A minibinder for the Thermoprotei UPF0282 protein ENO55_04305

Our starting design is a helical minibinder of 64 residues that lays its third helix against the target, UPF0282 protein ENO55_04305 from Thermoprotei. Every structure here is computed, and every effect on binding is a judgment from the modelled interface rather than a measurement.

The target sequence: MLEIKPLAFDSLGVRSMATFISTPDVNIIIDPSASLAPLRYGLPPHELEIETLHNSIEVIKNYISFSDVVIITHYHYDHHDPGKLIPLELLASKELLVKDPVNMINVSQRIRASKFLRGVKEVGANIKIADSREFKYGKTLITVSRPQQHGNNDKLGYVLMVSIRYEGYSVIFTSDIEGFLNDYSMKFIERADVAIVDGPPTYLINNAYSEDEIRSCIENLAILSKKVSKLVIDHHMLRDLNYRNVFNIIKDLSGVNVITAAEFLGLEPNLLEARRRELYRRSSPPTT

The starting binder: MLYAEMYQANPERFKEALKEVAALFGDDYDDNQRDFDELIEILEDYLELTGMTREEFFEKEVAR

Structure prediction before any mutation:
């Protein structure tokens, strides 16, 4: 009985991968934060995005209160909150499994990590470095990967993938690998029953990613879709209004449907950031 | 003051100022969309560390 609850994701209208996982032994929350792009299409966050962010933050805060273990896979603000929207006091007495704040980390995230870890230590959180380690809670096993590149190069640092297994059932959470898959990460992910995967940023094709790189990411996701029971693809790929075309390509290659986190919850995907231009056109009051 | 307002006032100077701030942290970022988003977050870190307001940064570094 391993239960999985996506709390906030790009398919739910905010930048996030916040996920709650519950077993009979332990309640776990991964990357409990959400944020908004400060600029997209030259535009600031729309009022609807701000409303959705605040609603998402309230959900995340509630699930932090239910959690025994908090996992921080890296220190971008959509994956950790430094006390701006989520009071650090909520982390008091929690066990924090965190990305190493010193090794395999870029400069800006090291600074954020130092500040965050000092703050949570002051409120009485129990901090453990999680890189390449295992943690056992009764029959629940948390396995943390070696640091993985945040995308197709190391300019944005490294992230941790997380495997949670209970009595032969497993979920894998990739964090911000941006669909950049190698032999190690493929082997790590393919053993999941449910894999929650950050997809390639197809909205940055011919920019941050070449066409060949995007194609390779998609081909690897198609391979994974045949090996896991449920492949959830979200986050970076859900910043692209045309993400459904990519899902259709995966279906054509593998014969398997893949879903967003919203669809995992039985909800319709709503890509508020990708729709920001449309939202601003609709912001004018209706005359009728 | 919104970062989008700084961008709209002078996009090229705003981008330049963002890179200058990132360089103080030892980070080397390209002009692509992904790195541009990160540069804005680094600026927010810089403002908090120095106690400078967004308005002070805008007047000093972006407004011409």
């Amino acid at each position: 009985m391993l239960e999985i609850k996506p709390l906030a994701f790009d398919s739910l209208g905010v930048r996030s991968m916040a996920t709650f996982i519950s077993t009979p032994d332990v309640n776990i929350i991964i990357d409990p934060s959400a944020s908004l792009a400060p600029l997209r299409y030259g535009l600031p966050p729309h009022e609807l995005e701000i409303e959705t962010l605040h609603n998402s933050i309230e959900v995340i805060k509630n699930y932090i209160s239910f959690s025994d273990v908090v996992i921080i896979t890296h220190y971008h603000y959509d994956h950790h909150d430094p006390g701006k929207l989520i009071p650090l006091e909520l982390l008091a007495s929690k066990e924090l499994l965190v990305k190493d704040p010193v090794n395999m980390i870029n400069v800006s995230q090291r600074i954020r990590a130092s500040k965050f870890l000092r703050g949570v230590k002051e409120v009485g959180a129990n901090i453990k470095i999680a890189d390449s380690r295992e943690f056992k809670y009764g029959k629940t096993l948390i396995t943390v990967s070696r640091p993985q590149q945040h995308g197709n190069n190391d300019k944005l640092g490294y992230v941790l993938m997380v495997s949670i297994r209970y009595e032969g059932y497993s979920v894998i959470f990739t964090s911000d690998i941006e669909g950049f898959l190698n032999d190690y990460s493929m082997k790590f992910i393919e053993r999941a029953d449910v894999a929650i995967v950050d997809g390639p940023p197809t909205y940055l094709i011919n920019n941050a990613y070449s066409e060949d790189e995007i194609r390779s990411c998609i081909e690897n996701l198609a391979i994974l879709s045949k090996k896991v029971s449920k492949l959830v693809i979200d986050h970076h790929m859900l910043r692209d209004l045309n993400y459904r075309n990519v899902f259709n390509i995966i279906k054509d290659l593998s014969g398997v449907n893949v879903i967003t986190a919203a669809e995992f919850l039985g909800l319709e995907p709503n890509l508020l950031e990708a729709r920001r231009r449309e939202l601003y056109r609709r912001s004018s009051p209706p005359t009728t | 003051m919104l970062y989008a307002e700084m961008y709209q006032a002078n996009p090229e100077r705003f981008k330049e100022a963002l890179k200058e701030v990132a360089a103080l942290f030892g980070d080397d970022y390209d002009d692509n969309q992904r790195d541009f988003d990160e540069l804005i977050e680094i600026l927010e870190d810089y403002l908090e560390l120095t106690g400078m307001t967004r308005e002070e940064f805008f007047e000093k570094e972006v407004a011409r």

Along that helix, the binder's Asp37, Glu38, Asp45 and Glu48 meet the target's Arg15, Arg112 and Lys115, while binder Arg34 pairs with target Glu178. The first helix rests on a target loop running from Leu39 to Pro44. We call the best design so far the template, and build each variant on it.

We begin with I42L and D45Y, which together are predicted to weaken binding. Leucine touches target Ser108 much as isoleucine does. Tyr45, however, trades a salt bridge to target Arg112 and a hydrogen bond to target Tyr77 for contact with target Ile111, making it the likelier cause.

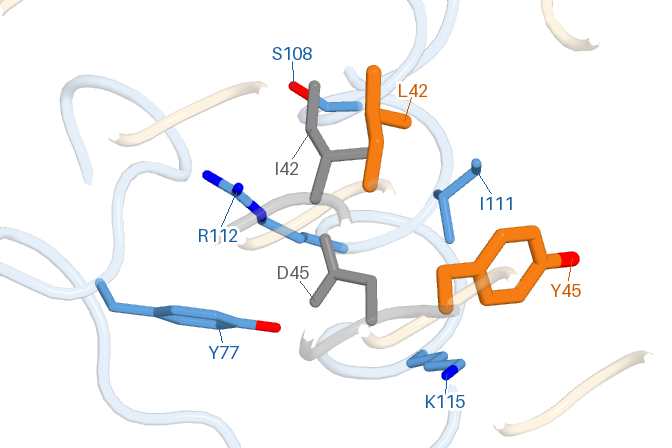
I42L and D45Y near target Tyr77, Ser108, Ile111 and Arg112, with old side chains gray, new ones orange and target residues blue. The close-ups each come from a single predicted structure, whose polar contacts are dashed; the description keeps to bonds found in a majority of the models.

R34T leaves predicted binding about the same. The short threonine gives up the salt bridge to target Glu178 and only grazes target Leu204 and Asn207, so that bridge appears dispensable in this template.

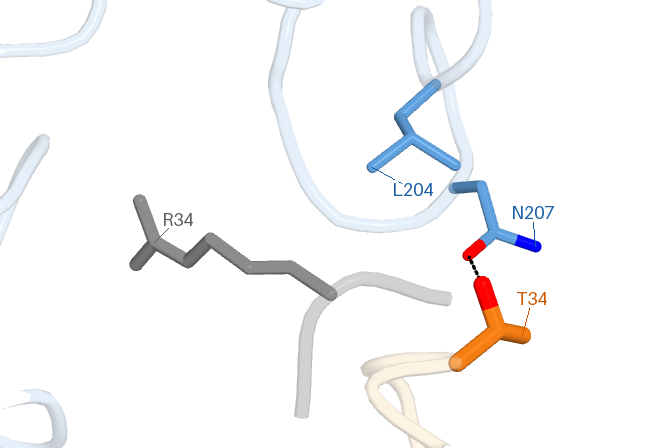
R34T near target Leu204 and Asn207, with the old binder laid onto the new pose.

D37Y with E41D also makes little predicted difference. Binder position 37 loses its salt bridge to target Arg15, but the tyrosine lies against the target's Arg15, Pro38 and Leu39 and hydrogen bonds to that leucine's backbone, perhaps in compensation. The shorter acid at 41 still reaches target Tyr77.

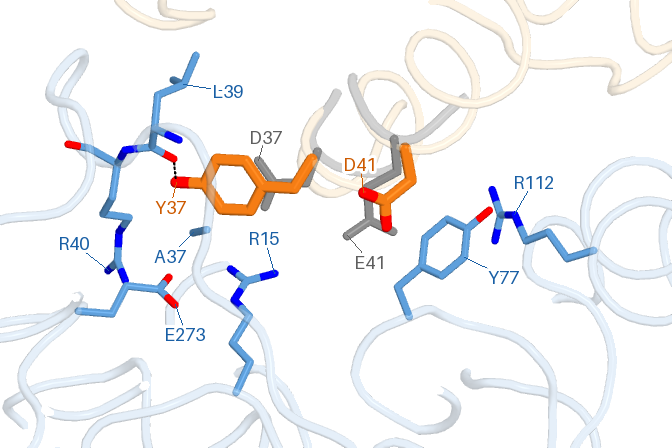
D37Y and E41D with target Arg15, Leu39, Tyr77 and Arg112.

R34F with L49Q gives a large predicted loss. Phenylalanine cannot pair with target Glu178 and only brushes target Asn207, while binder Asp30 loses its bridge to target Lys155. Position 49 hardly meets the target either way. Since threonine is tolerated at 34, the ring's bulk is a likelier problem than the missing charge.

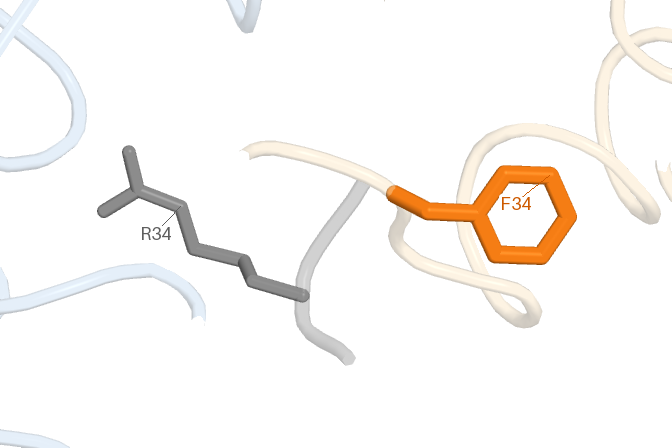
R34F, with the old binder superimposed on the new pose.

The variant carrying D28Y and E44W is predicted to bind far worse. Aromatic rings replace two peripheral acids that sit near target Lys155 and Lys84, respectively. The binder can no longer be placed reliably, so there are no new contacts to explain the result.

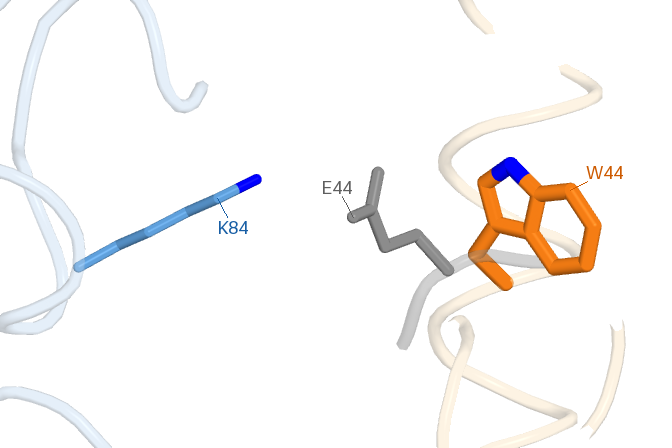
E44W beside target Lys84.

Combining A4V and R34Y is predicted to weaken binding greatly. Tyr34 replaces the salt bridge to target Glu178 with a hydrogen bond. Val4 keeps alanine's partners, target Leu39 and Pro44, but the binder's Leu2 and Gln8 lose their hold on that loop. Added bulk at either site could be responsible.

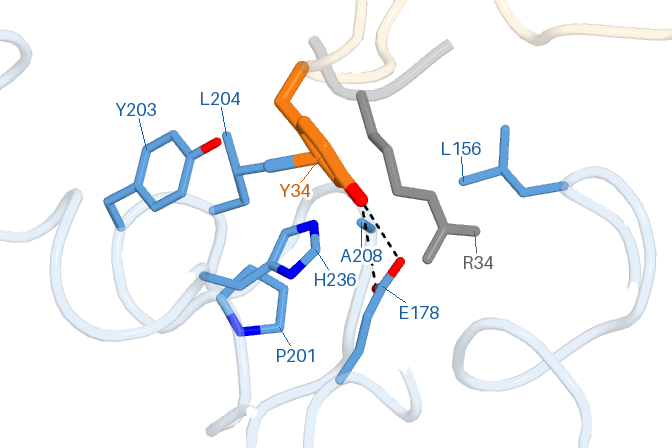
R34Y among target Leu156, Glu178, Leu204 and Ala208.

R34Q with E38A brings a predicted loss. Glutamine still touches target Leu156 and hydrogen bonds to target Glu178. Alanine at 38 forfeits both a hydrogen bond to target Ser108 and a salt bridge to target Arg112, which is plausibly the greater cost.

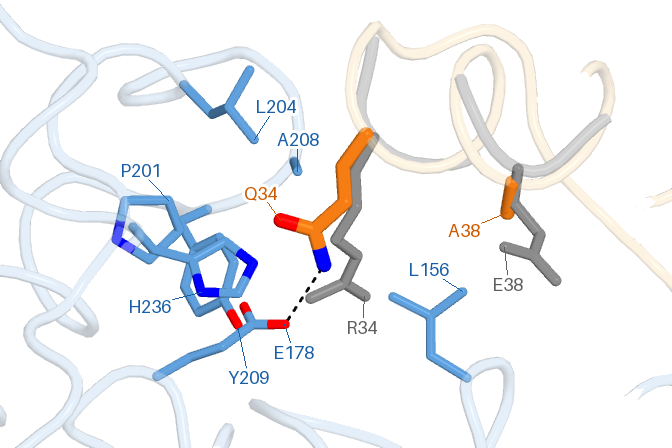
R34Q and E38A with target Leu156, Glu178 and Leu204.

With Y7F and D35N, predicted binding holds steady. The ring at binder position 7 covers target Leu39 and Gly42 with or without its hydroxyl. Asn35, like the similarly sized aspartate, only skims target Lys155 and Leu156.

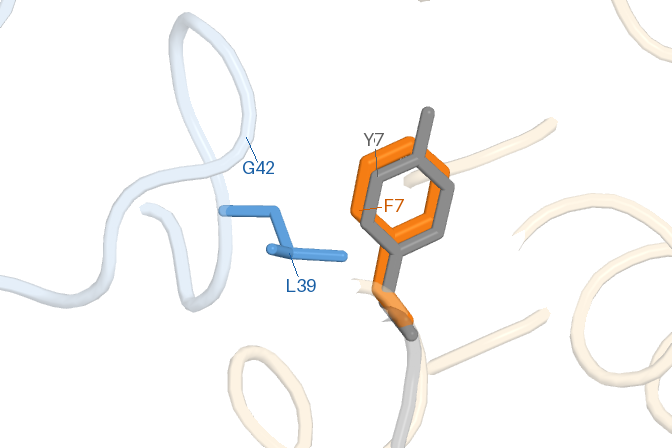
Y7F beside target Leu39 and Gly42.

For D35Q with I42Y, the predicted loss is large. The longer Gln35 reaches target Tyr203 and Leu204, and Tyr42 stays against target Ser108. Yet the binder's Asp27 and Glu38 lose their hydrogen bonds to that serine, and its Asp30 parts from target Lys155. The larger side chains may be displacing their neighbours.

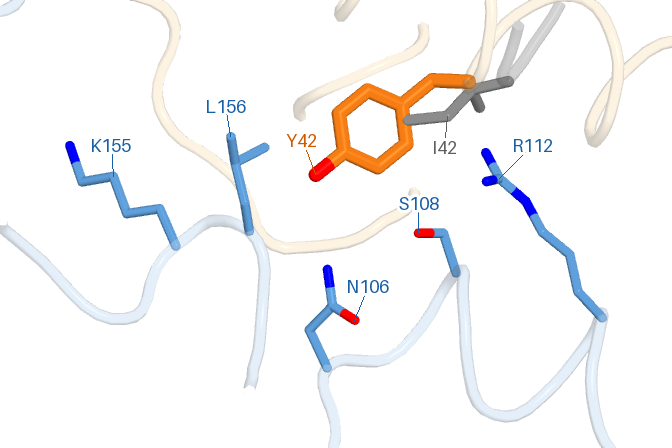
I42Y near target Asn106, Ser108 and Arg112.

D27F, in the loop before the binder's third helix, is predicted to strengthen binding. Aspartate's hydrogen bond to the backbone of target Ser108 gives way to a ring resting on target Lys155 and Leu156. Leucine and the hydrocarbon stem of lysine offer a nonpolar surface, which probably suits phenylalanine. Binder Asp35 also gains a salt bridge to that lysine. This variant becomes the template.

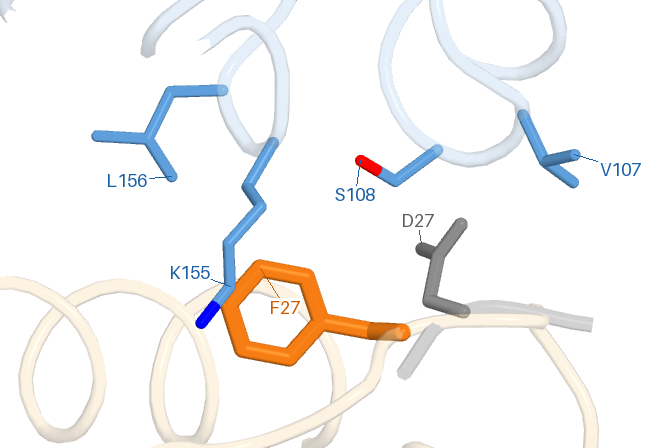
D27F with target Val107, Ser108, Lys155 and Leu156.

Adding D28V and F36L yields a predicted gain, and both are carried forward. The backbone at binder position 28 still hydrogen bonds to target Lys155, and leucine takes over phenylalanine's contact with target Leu39. These unchanged contacts neither explain the gain nor tell us which mutation supplies it.

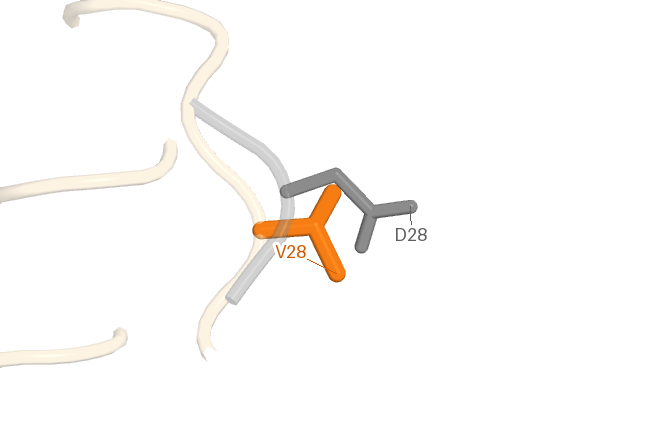
D28V in the binder.

F27Y together with R34K is predicted to bind worse. Tyr27 keeps the ring's partners. Lys34 retains the template arginine's bonds to target Asn152 and Glu178 but not its contact with target Leu204, and binder Gln33 loses touch with target Arg40 and Tyr203. Looser packing may matter, though we cannot rule out the new hydroxyl.

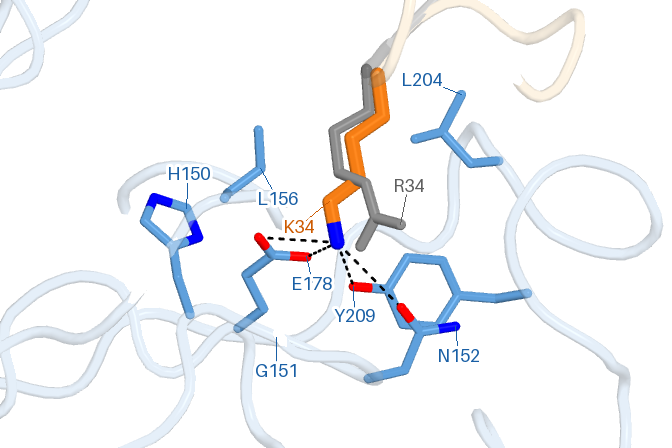
R34K among target Asn152, Leu156, Glu178 and Leu204.

D30G and L39A in the binder are predicted to strengthen binding, and both join the template. Glycine gives up a salt bridge to target Lys155, while binder position 39 has no consistent target contact before or after. Glycine might let the loop settle more comfortably, but the contacts themselves offer no explanation.

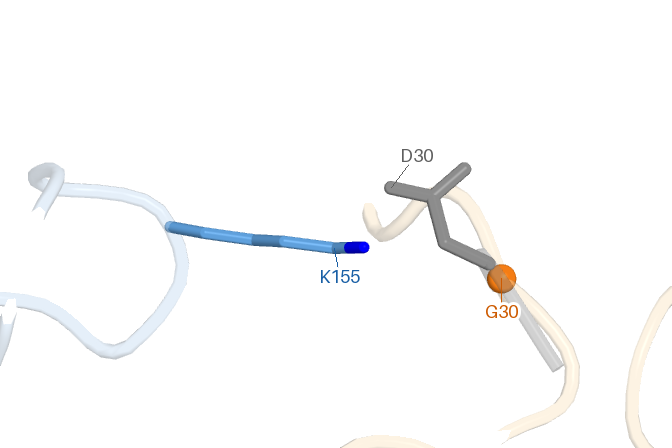
D30G beside target Lys155.

D35P on its own produces a predicted loss. Proline exchanges the salt bridge to target Lys155 for contact with target Leu204, and the binder's Val28 and Gln33 lose hydrogen bonds to the target. Both the missing charge and proline's constraint on the helix backbone could contribute.

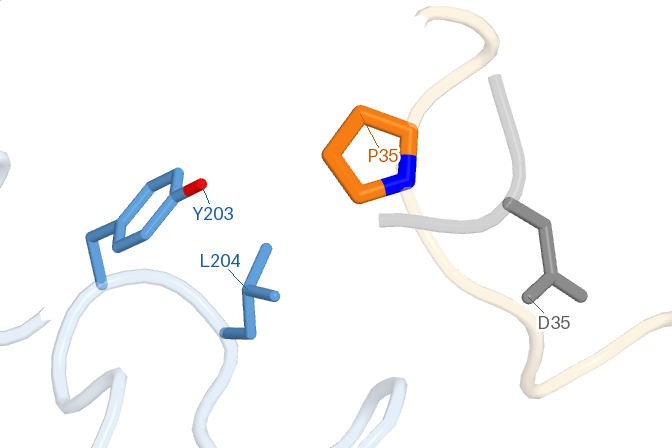
D35P near target Tyr203 and Leu204, with the old binder overlaid on the new pose.

F25Y and L36M leave predicted binding essentially unchanged, and the template stands. Tyrosine lies against target Ser108 and Ile111 just as phenylalanine does, and methionine supplies another nonpolar contact with target Leu39.

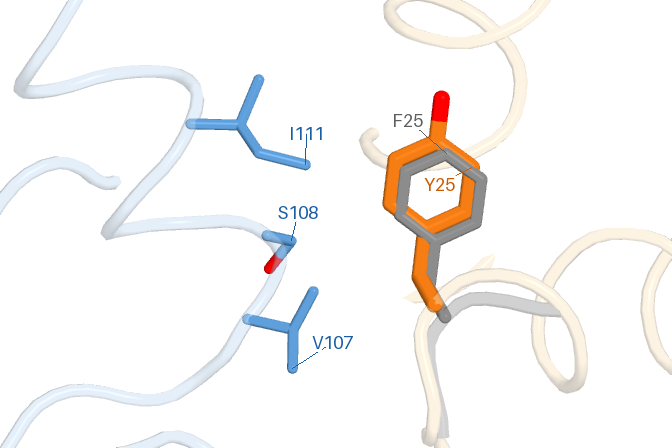
F25Y with target Val107, Ser108 and Ile111.

Pairing E38F with L49V is predicted to weaken binding. In this template, Glu38 hydrogen bonds to target His76 and Ser108. Phenylalanine touches target His76 and Leu156 but cannot make those bonds, while Val49 loses only a faint contact with target Ile111. As with the alanine variant, the evidence points toward a need for polar contacts at 38.

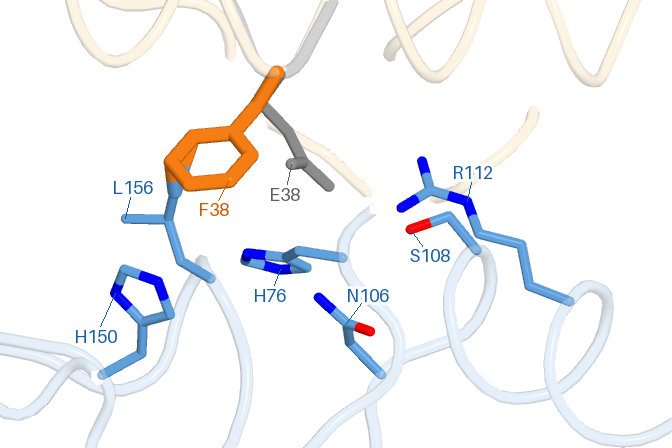
E38F among target His76, Ser108, Arg112 and Leu156.

With A4I and Q33H, the design is predicted to bind far worse. Ile4 spreads from target Pro44 onto Leu39 and Gly42, and the binder's Tyr7 and Gln8 lose their contacts there, which suggests crowding. His33 meets target Leu204 but drops glutamine's hydrogen bond to the backbone of target Leu39. Either mutation could loosen the grip on this loop.

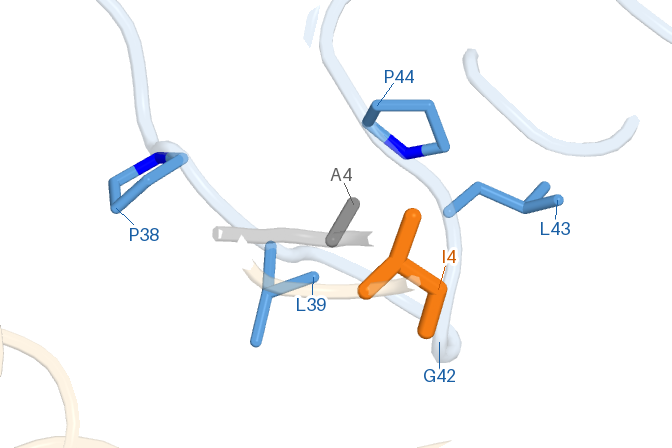
A4I against target Leu39, Gly42 and Pro44.

The best design overall carries D27F, D28V, D30G, F36L and L39A. Its interface is modelled with confidence, and it is predicted to bind far better than the start.

Its sequence: MLYAEMYQANPERFKEALKEVAALFGFVYGDNQRDLDEAIEILEDYLELTGMTREEFFEKEVAR

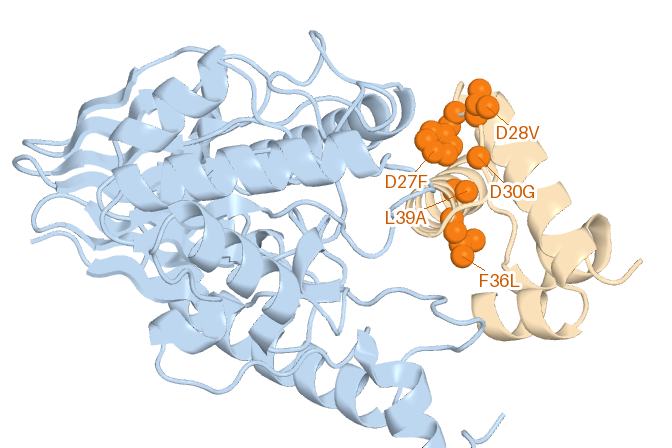
The final complex, with the target pale blue, the binder pale orange and side chains that differ from the start as orange spheres.

So what does this target want from a binder? The predictions favor phenylalanine at 27 against target Lys155 and Leu156, followed by an acidic third helix. There the binder's Asp35 pairs with target Lys155, its Glu38 bonds to target His76 and Ser108, and its Asp45 engages target Tyr77 and Arg112. They also favor Val28 with Leu36, and Gly30 with Ala39, though only as tested pairs.

Against the target loop around Leu39, the favored binder keeps a small Ala4, a ring at 7, a hydrogen-bonding Gln33 and a nonpolar side chain at 36. Position 25 accepts phenylalanine or tyrosine, and 34 accepts arginine or, in the starting design, threonine. The predictions argue against proline at 35 and, less firmly because those mutations come in pairs, against bulk at 4, rings at 34, replacing Ile42 and removing the acids at 38 or 45.